The binder covered a patch of strands and loops on translation initiation factor IF-1, where hydrophobic side chains lay beside a loop bearing a tyrosine and an aspartate, with arginines nearby. It was an antibody Fv, with a heavy chain (HC) and a light chain (LC), each numbered sequentially here. All structures and binding effects described were predicted, and none was measured.

Target sequence: MIETSGVIEKEQGNGFYLVTLEQPEGHQCLCRAAGKLTKFRIKLLAGDKVLVEISPYDLTRGRITYRERNAGAGGGRGGPKSSGNRPGGPRRK

Starting binder: VH: EVQLVQSGAEVKKPGSSVKVSCKASGGISSSDIFSWVRQAPGQGLEWMGGIILIFDIINYAQKFQGRVTITADESTSTAYMELSSLRSEDTAVYYCARALISTQYLEIWGQGTLVTVSS VL: NFMLTQPHSVSESPGKTVTISCTRSSGNIGDNYVYWYQQRPGSAPTTVIYRDDERPSGVPDRFSGSIDSSSNSASLTISGLKTEDEADYYCQSRDSDEPGRVFGGGTKLTVL

Folding the sequences together gives this model.
């Protein structure tokens, strides 16, 4: 498997997500969520940064293995957070 | 005007090897994927193997595993396929074809190289 | 590994529509993209459909591709047939777990 990172472009249906990879830049891959993400009910939305495993035998197919934390989620643009910085304004990471 | 230009036709004896070259006139980049596809007379297309340059991954069809070697030389913009232990059923036209990693389809094909295996 | 089975030949009159089937022997047809190639006699193949249903630039919109999960097959449909469409057509797909571009056996299209 080839490990890389990317950004979810959209939900494609039937459990697939279209992911635009950071390397190789701009390559698009249809990915399913790994079972651990589904088991822990991690929602995957357009714009999420993710780690993926790409098939070395079909570069158009892969698996999302991890959802990275959004840089602004805790403070930049009103992402709520768990780690307790104050409400009422943009949170910082 | 990007073209893939292959080396000329060859006549080989059983048990020998052949190395076919495929030169990309516009150069090669890390985004390129080269595949080798052969076609025996009157038969269909058969994928032999390919090289994914950005990942340095070489894949071979199971049928040819151990007999085929695929390489590329970026400095000369040339991909190569070498098939060893030739048999009469290896008589075919051998094509190289290029895909970009972004599109994945075989966009540009070489003219083909006839390899004839006979005693 | 898997096989892709195509009819050996199909024929139809100019102006009509033809459909060429491509059936996958194992695994799901929808799990990997299907590609379609046209080969005229004496020439290298060219791509007419990629990623199940997309056309390269320059391919007329009378060429279309589709997937049928219930029959585990892909189809190439050519409407408004022209005599220039007479060629061999190959479907091709992949496996995510094993190397290869697997081609179908090819279909000879005759335009009568």
């Amino acid at each position: 498997m080839i490990e890389t990172s990317g950004v979810i472009e959209k939900e494609q249906g039937n459990g697939f997500y279209l992911v635009t990879l950071e390397q190789p830049e701009g390559h698009q891959c249809l990915c399913r969520a790994a079972g651990k993400l589904t088991k822990f009910r991690i929602k995957l939305l357009a714009g999420d940064k993710v780690l993926v495993e790409i098939s070395p035998y079909d570069l158009t197919r892969g698996r999302i293995t991890y959802r990275e934390r959004n840089a602004g989620a805790g403070g930049g643009r009103g992402g709520p957070k768990s780690s307790g910085n104050r409400p009422g304004g943009p949170r910082r990471k | 005007e990007v073209q893939l230009v292959q080396s000329g036709a060859e006549v080989k004896k059983p048990g020998s090897s052949v190395k076919v070259s495929c030169k990309a006139s516009g150069g090669i980049s890390s985004s390129d994927i080269f595949s080798w596809v052969r076609q025996a007379p009157g038969q269909g297309l058969e994928w032999m193997g390919g090289i994914i340059l950005i990942f340095d991954i070489i894949n071979y069809a199971q049928k040819f595993q151990g007999r085929v070697t695929i390489t590329a030389d970026e400095s000369t913009s040339t991909a190569y396929m070498e098939l060893s232990s030739l048999r009469s059923e290896d008589t075919a036209v051998y094509y190289c074809a290029r895909a970009l990693i972004s599109t994945q389809y075989l966009e540009i094909w070489g003219q083909g190289t006839l390899v004839t295996v006979s005693s | 590994n898997f096989m892709l089975t195509q009819p050996h030949s199909v024929s139809e009159s100019p102006g009509k529509t033809v459909t060429i089937s491509c059936t996958r022997s194992s695994g799901n047809i929808g799990d990997n993209y299907v590609y379609w190639y046209q080969q005229r006699p004496g020439s290298a193949p060219t791509t007419v459909i990629y990623r199940d249903d997309e056309r390269p630039s320059g391919v007329p919109d009378r060429f279309s591709g589709s997937i049928d999960s219930s029959s585990n097959s892909a189809s190439l449909t050519i409407s408004g047939l022209k005599t220039e469409d007479e060629a061999d057509y190959y479907c091709q797909s992949r496996d995510s777990d094993e190397p290869g571009r697997v081609f179908g056996g090819g279909t000879k299209l005759t335009v009568l």

Each mutant was made from the best design so far, called the reference, and compared with it.

## Mutant 1: HC 52 and LC 98

With arginine in place of HC Ile52 and isoleucine in place of LC Glu98, the mutant lost to the reference on predicted affinity. Ile52 had packed against target Leu59, while Glu98 had only grazed target Tyr57. The mutant could not be placed reliably. A charge beside leucine was a plausible cause, though neither replacement was tried alone.

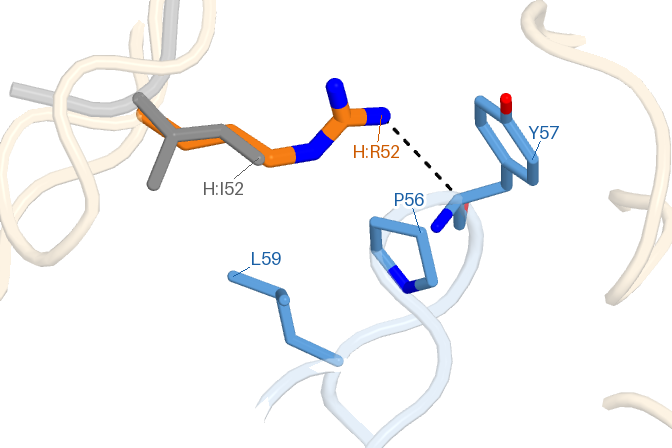
Arginine (orange) in place of HC Ile52 (gray), with target Pro56, Tyr57 and Leu59 (blue). Here and below, any dashes link polar atoms that lie close in one sampled model; the text counts only contacts that most of the models share.

## Mutant 2: HC 55 and LC 96

The binder received arginine in place of HC Phe55 and threonine in place of LC Ser96, and predicted binding was severely impaired. Phe55 had rested against target Ile2, Pro24 and Leu59, and the Ser96 backbone had hydrogen-bonded to target Ser55. No dependable complex emerged. Arginine probably suited that hydrophobic cluster poorly, but threonine may have contributed.

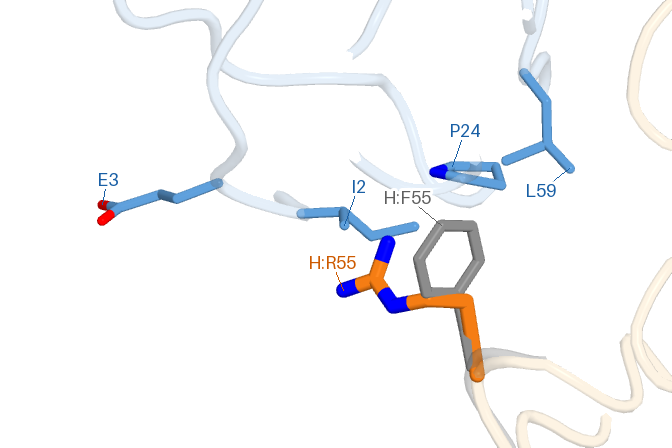
Arginine in place of HC Phe55, overlaid on the reference pose near target Ile2, Pro24 and Leu59.

## Mutant 3: HC 55 and LC 98

Tyrosine in place of HC Phe55, with valine in place of LC Glu98, was expected to come out about level with the reference. Tyrosine kept the packing against target Ile2 and Leu59, though not Pro24, and HC Gln104 gained contact with Leu59. Valine, like glutamate, only brushed target Tyr57. An aromatic ring seemed to preserve most of the fit.

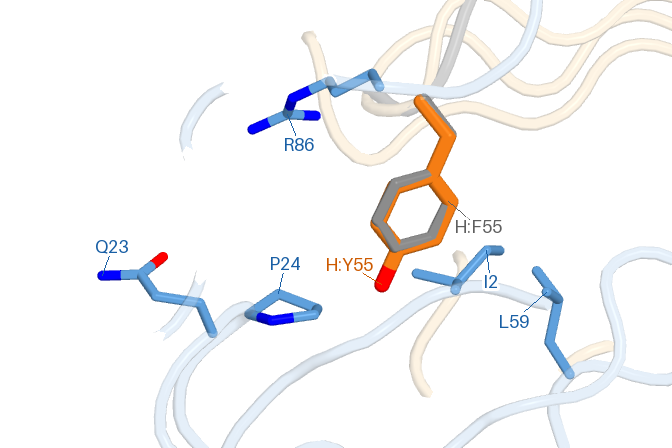
Tyrosine in place of HC Phe55, in the mutant's pose near target Ile2, Pro24 and Leu59.

## Mutant 4: HC 100

For aspartate in place of HC Leu100, the prediction was essentially unchanged affinity. Neither residue touched the target steadily, which probably explained the tolerance for a charge. HC Gln104 again picked up packing against target Leu59.

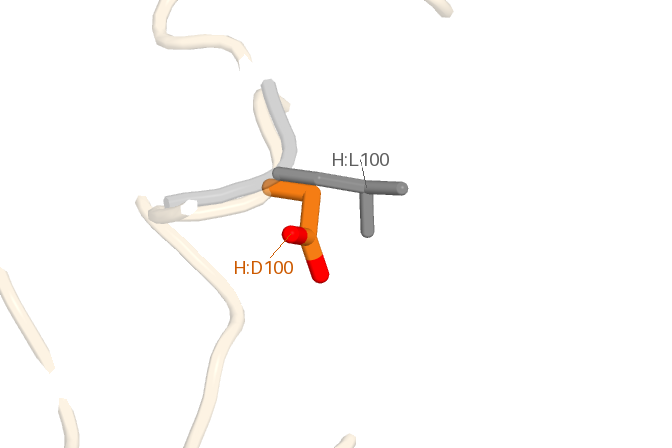
Aspartate in place of HC Leu100, with no target residue close enough to show.

## Mutant 5: LC 99

When introduced, glycine in place of LC Pro99 greatly impaired predicted binding. Proline had lain against target Tyr57, and the mutant's placement was uncertain. Glycine removed both a packing surface and a backbone restraint, either of which could have mattered.

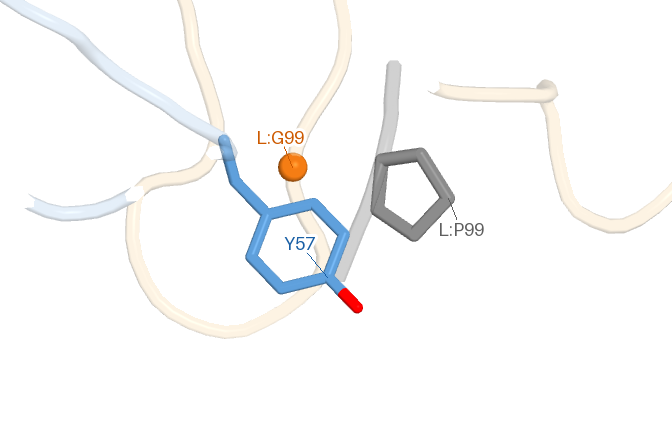
Glycine in place of LC Pro99, beside target Tyr57.

## Mutant 6: LC 97

Modeling suggested that proline in place of LC Asp97 loosened binding sharply. Aspartate had scarcely reached target Tyr57, so its contacts did not explain the loss. No reliable pose was found, but proline may have distorted the loop carrying LC Ser96 and Pro99.

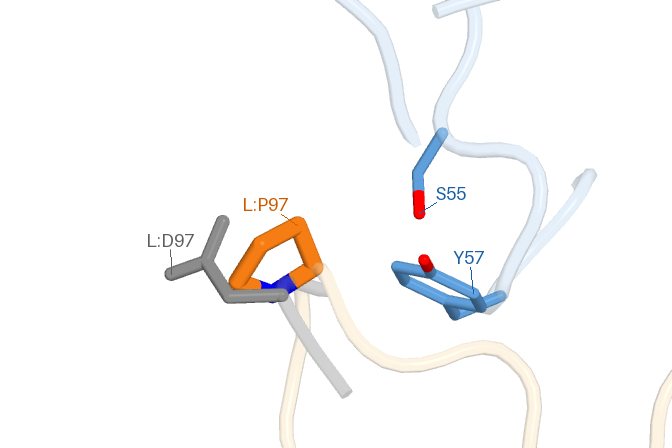
Proline in place of LC Asp97, overlaid on the reference pose near target Ser55 and Tyr57.

## Mutant 7: HC 57

Methionine in place of HC Ile57 lost to the reference on predicted affinity. Isoleucine had packed against target Ile2, whereas the mutant gave no trustworthy contacts. A longer, more flexible side chain may have fitted less well despite being hydrophobic.

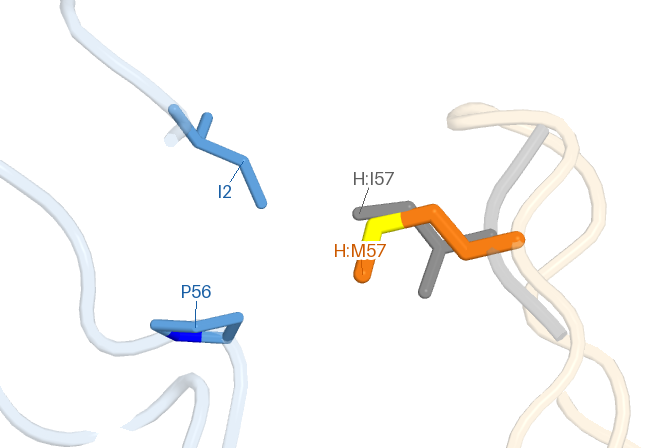
Methionine in place of HC Ile57, near target Ile2 and Pro56.

## Mutant 8: HC 57 and LC 99

Leucine was put in place of HC Ile57 and methionine in place of LC Pro99, and a large impairment of predicted binding followed. The original residues had met target Ile2 and Tyr57, respectively. With the new arrangement unresolved, this mutant alone could not separate the two effects.

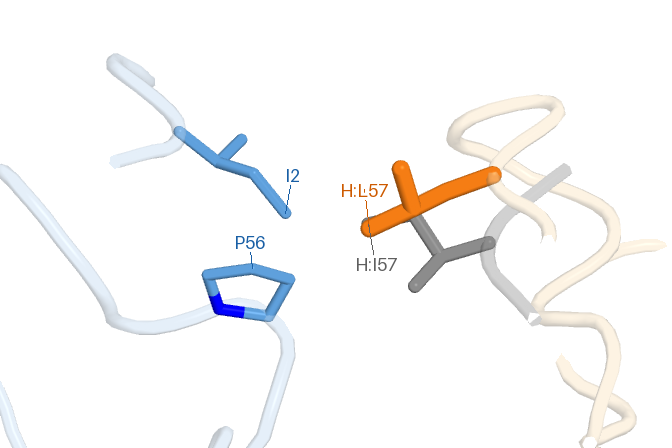
Leucine in place of HC Ile57 in the double mutant, near target Ile2 and Pro56.

## Mutant 9: HC 57

Leucine in place of HC Ile57, by itself, was expected to finish roughly level with the reference. It traded packing against target Ile2 for target Pro56, so a second branched side chain seemed acceptable. This pointed to the replacement of LC Pro99 as the main liability in mutant 8.

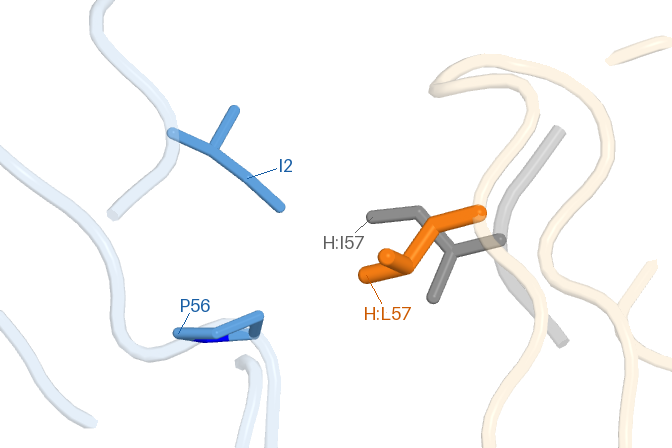
Leucine in place of HC Ile57, near target Ile2 and Pro56.

## Mutant 10: LC 31 and LC 99

For phenylalanine in place of both LC Asp31 and LC Pro99, the prediction was a large loss of affinity. The Asp31 backbone had hydrogen-bonded to target Arg61, and Pro99 had met target Tyr57. No convincing complex was obtained. Losing proline fitted the earlier pattern, although the other replacement could also have hurt.

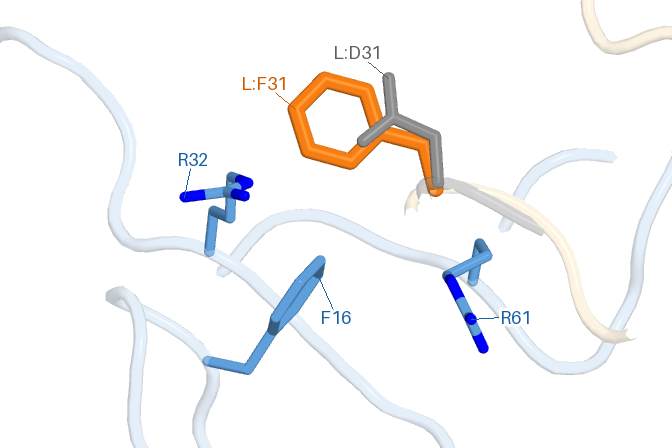
Phenylalanine in place of LC Asp31, overlaid on the reference pose near target Phe16, Arg32 and Arg61.

## Mutant 11: LC 30

Introducing isoleucine in place of LC Gly30 improved predicted binding. Glycine had only grazed target Arg61, while isoleucine also lightly touched target Asn14 and Phe16. Added nonpolar surface may have helped, though such faint contacts were a partial explanation at best. This mutant replaced the starting binder as the reference.

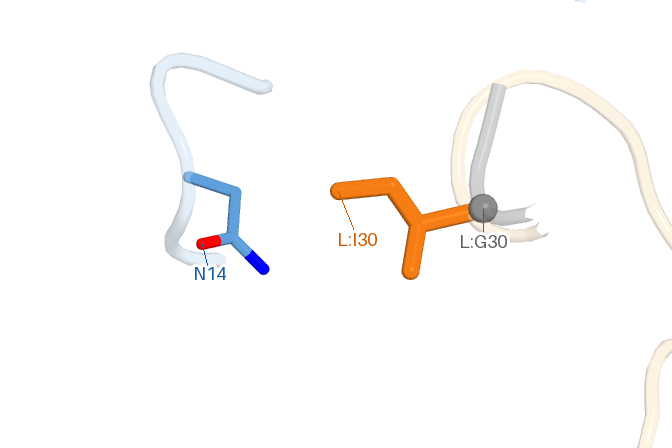
Isoleucine in place of LC Gly30, near target Asn14.

## Mutant 12: HC 55 and HC 57

Modeling suggested that isoleucine in place of HC Phe55, with proline in place of HC Ile57, greatly loosened binding. Together the old residues had covered target Ile2, Pro24 and Leu59; the new ones could not be located with confidence. The missing aromatic ring, a backbone strained by proline, or both may have been responsible.

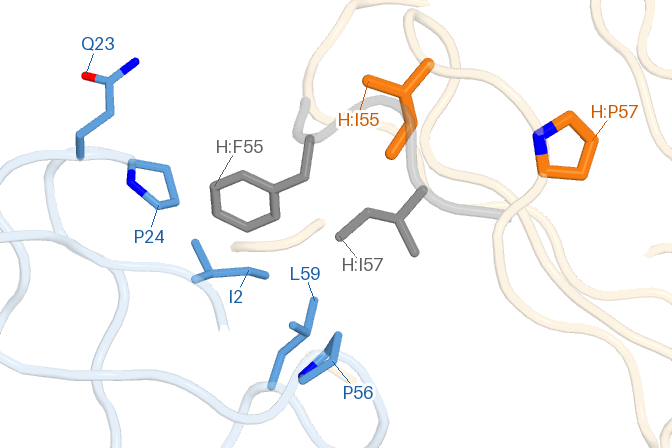
Isoleucine and proline in place of HC Phe55 and Ile57, overlaid on the reference pose near target Ile2, Pro24, Pro56 and Leu59.

## Mutant 13: LC 32

Serine in place of LC Asn32 trailed the reference in predicted affinity. Asparagine had hydrogen-bonded to target Asp58, but serine, probably too short, merely brushed target Asp58 and Arg61. The hydrogen bond from the HC Ile101 backbone to target His27 also disappeared.

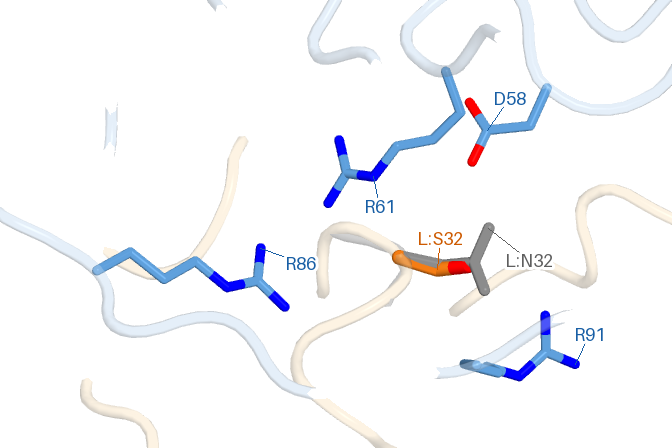
Serine in place of LC Asn32, in the mutant's pose near target Asp58 and Arg61.

## Mutant 14: LC 94

The binder received proline in place of LC Arg94, and predicted binding was enhanced. Proline kept the packing against target Asp58 but gave up arginine's hydrogen bond to the target Tyr57 backbone. HC Ile101 also lost its bond to target His27. The contacts thus did not explain the gain; perhaps proline steadied the loop. This mutant became the reference.

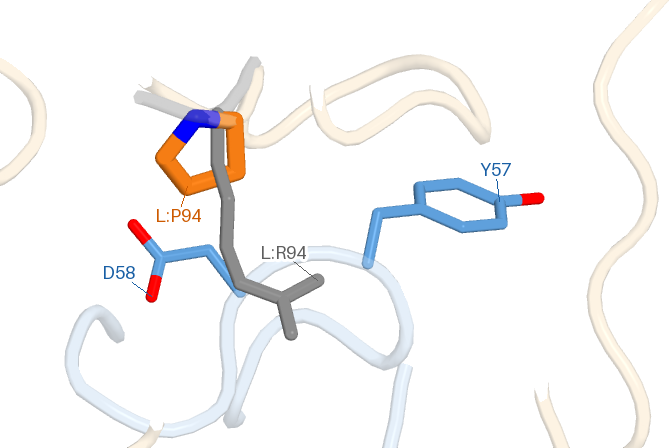
Proline in place of LC Arg94, near target Tyr57 and Asp58.

## Mutant 15: LC 30 and LC 32

Tryptophan in place of both LC Ile30 and LC Asn32 was expected to fall far behind the reference. There, Ile30 packed against target Asn14, and Asn32 hydrogen-bonded to target Asp58. The mutant had no well-defined placement, possibly because two bulky rings crowded the loop.

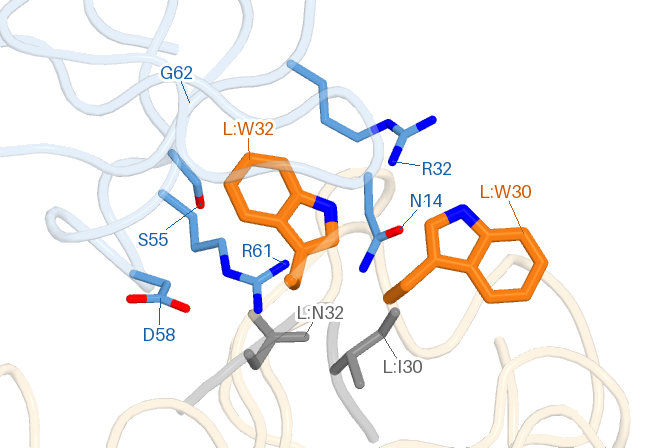
Tryptophans in place of LC Ile30 and Asn32, near target Asn14, Asp58 and Arg61.

## Mutant 16: LC 95

For lysine in place of LC Asp95, the prediction was little change in affinity. Aspartate had skimmed target Ser55, Tyr57 and Asp58, and lysine skimmed the latter two. The LC Ile30 backbone gained a hydrogen bond to target Arg61, while LC Asp31 lost a salt bridge to target Arg32. These changes may have offset each other.

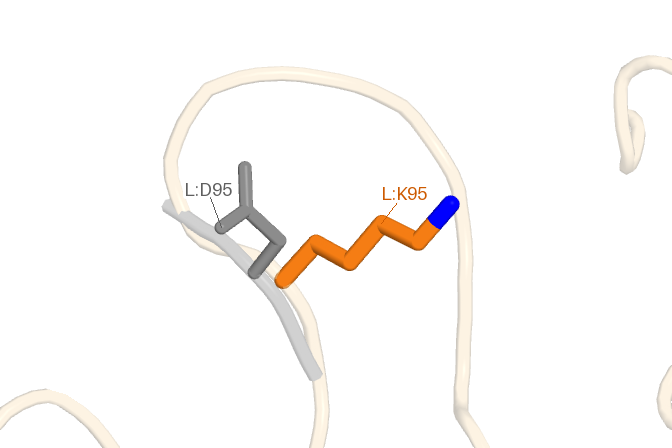
Lysine in place of LC Asp95, with no target residue close enough to show.

## Mutant 17: LC 33

When introduced, asparagine in place of LC Tyr33 severely impaired predicted binding. Tyrosine had packed against target Leu30, Thr60 and Arg61. Asparagine hydrogen-bonded to target Asp58, Thr60 and Arg61, but the binder shifted. LC Ile30 gained a backbone bond to target Arg61 yet left Asn14, LC Asn32 lost its bond to target Asp58, and HC Gln104 came off target Thr60. New hydrogen bonds apparently could not make up for the ring's packing.

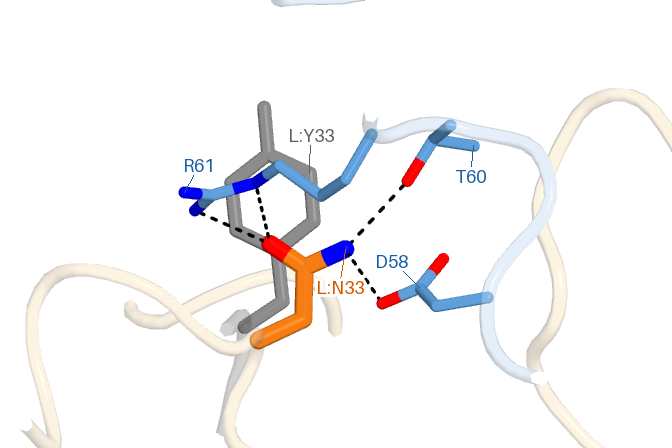
Asparagine in place of LC Tyr33, in the mutant's pose near target Asp58, Thr60 and Arg61.

## Mutant 18: HC 100 and LC 101

The modeled complex suggested that aspartate in place of HC Leu100, with tryptophan in place of LC Arg101, tightened binding. Arginine had hardly reached target Tyr57, whereas tryptophan hydrogen-bonded to its backbone. HC Gln104 gained hydrogen bonds to target Asp58 and the Leu59 backbone. HC Asp100 made no steady contact and had been neutral in the starting binder, so tryptophan seemed the likelier contributor, though it was never tried alone. Both replacements were kept.

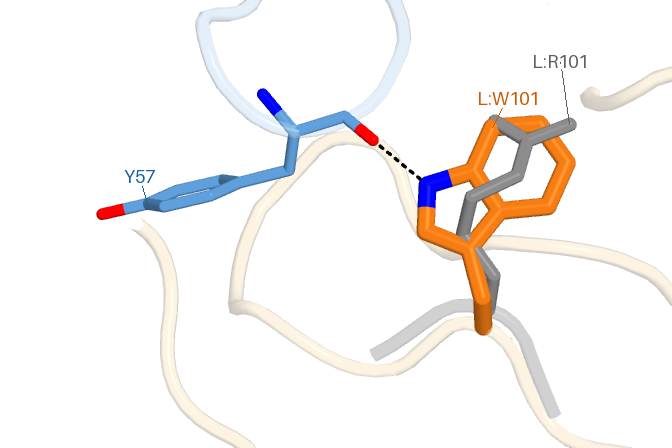
Tryptophan in place of LC Arg101, beside target Tyr57.

## What the predictions favored

Mutant 18 was the best design overall, with a confidently modeled interface and far better predicted binding than the start. It carried the new residues HC Asp100 and LC Ile30, Pro94 and Trp101.

Final binder: VH: EVQLVQSGAEVKKPGSSVKVSCKASGGISSSDIFSWVRQAPGQGLEWMGGIILIFDIINYAQKFQGRVTITADESTSTAYMELSSLRSEDTAVYYCARADISTQYLEIWGQGTLVTVSS VL: NFMLTQPHSVSESPGKTVTISCTRSSGNIIDNYVYWYQQRPGSAPTTVIYRDDERPSGVPDRFSGSIDSSSNSASLTISGLKTEDEADYYCQSPDSDEPGWVFGGGTKLTVL

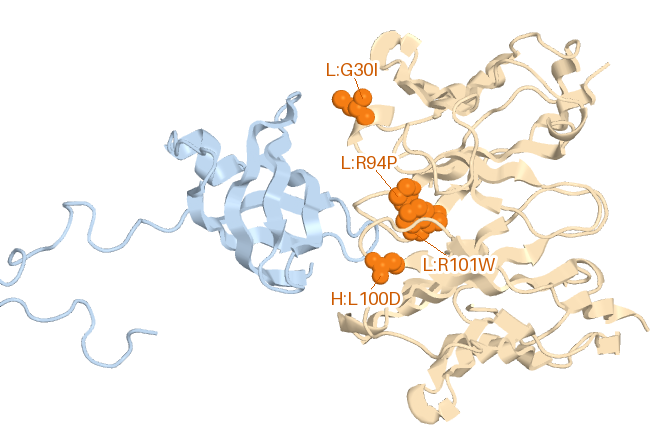
The final complex, with the target pale blue, the binder pale orange and the replaced side chains as orange spheres.

Over target Ile2, Pro24 and Leu59, the predictions favored hydrophobic cover: an aromatic ring at HC 55, isoleucine or leucine at HC 57, and the retained isoleucines at HC 52, 54 and 101, the last two never varied. Along the target stretch from Tyr57 to Arg61, they favored packing by LC Pro94, Pro99 and Tyr33, with hydrogen bonds from LC Asn32, LC Trp101 and HC Gln104. Nearby, LC Ile30 met target Asn14, and LC Asp31 paired with target Arg32.

The predictions argued against replacing LC Pro99, shrinking LC Asn32 or Tyr33, and placing proline at LC 97 or methionine at HC 57. Less directly, the double mutants disfavored arginine over the hydrophobic patch and paired bulky rings at LC 30 and 32.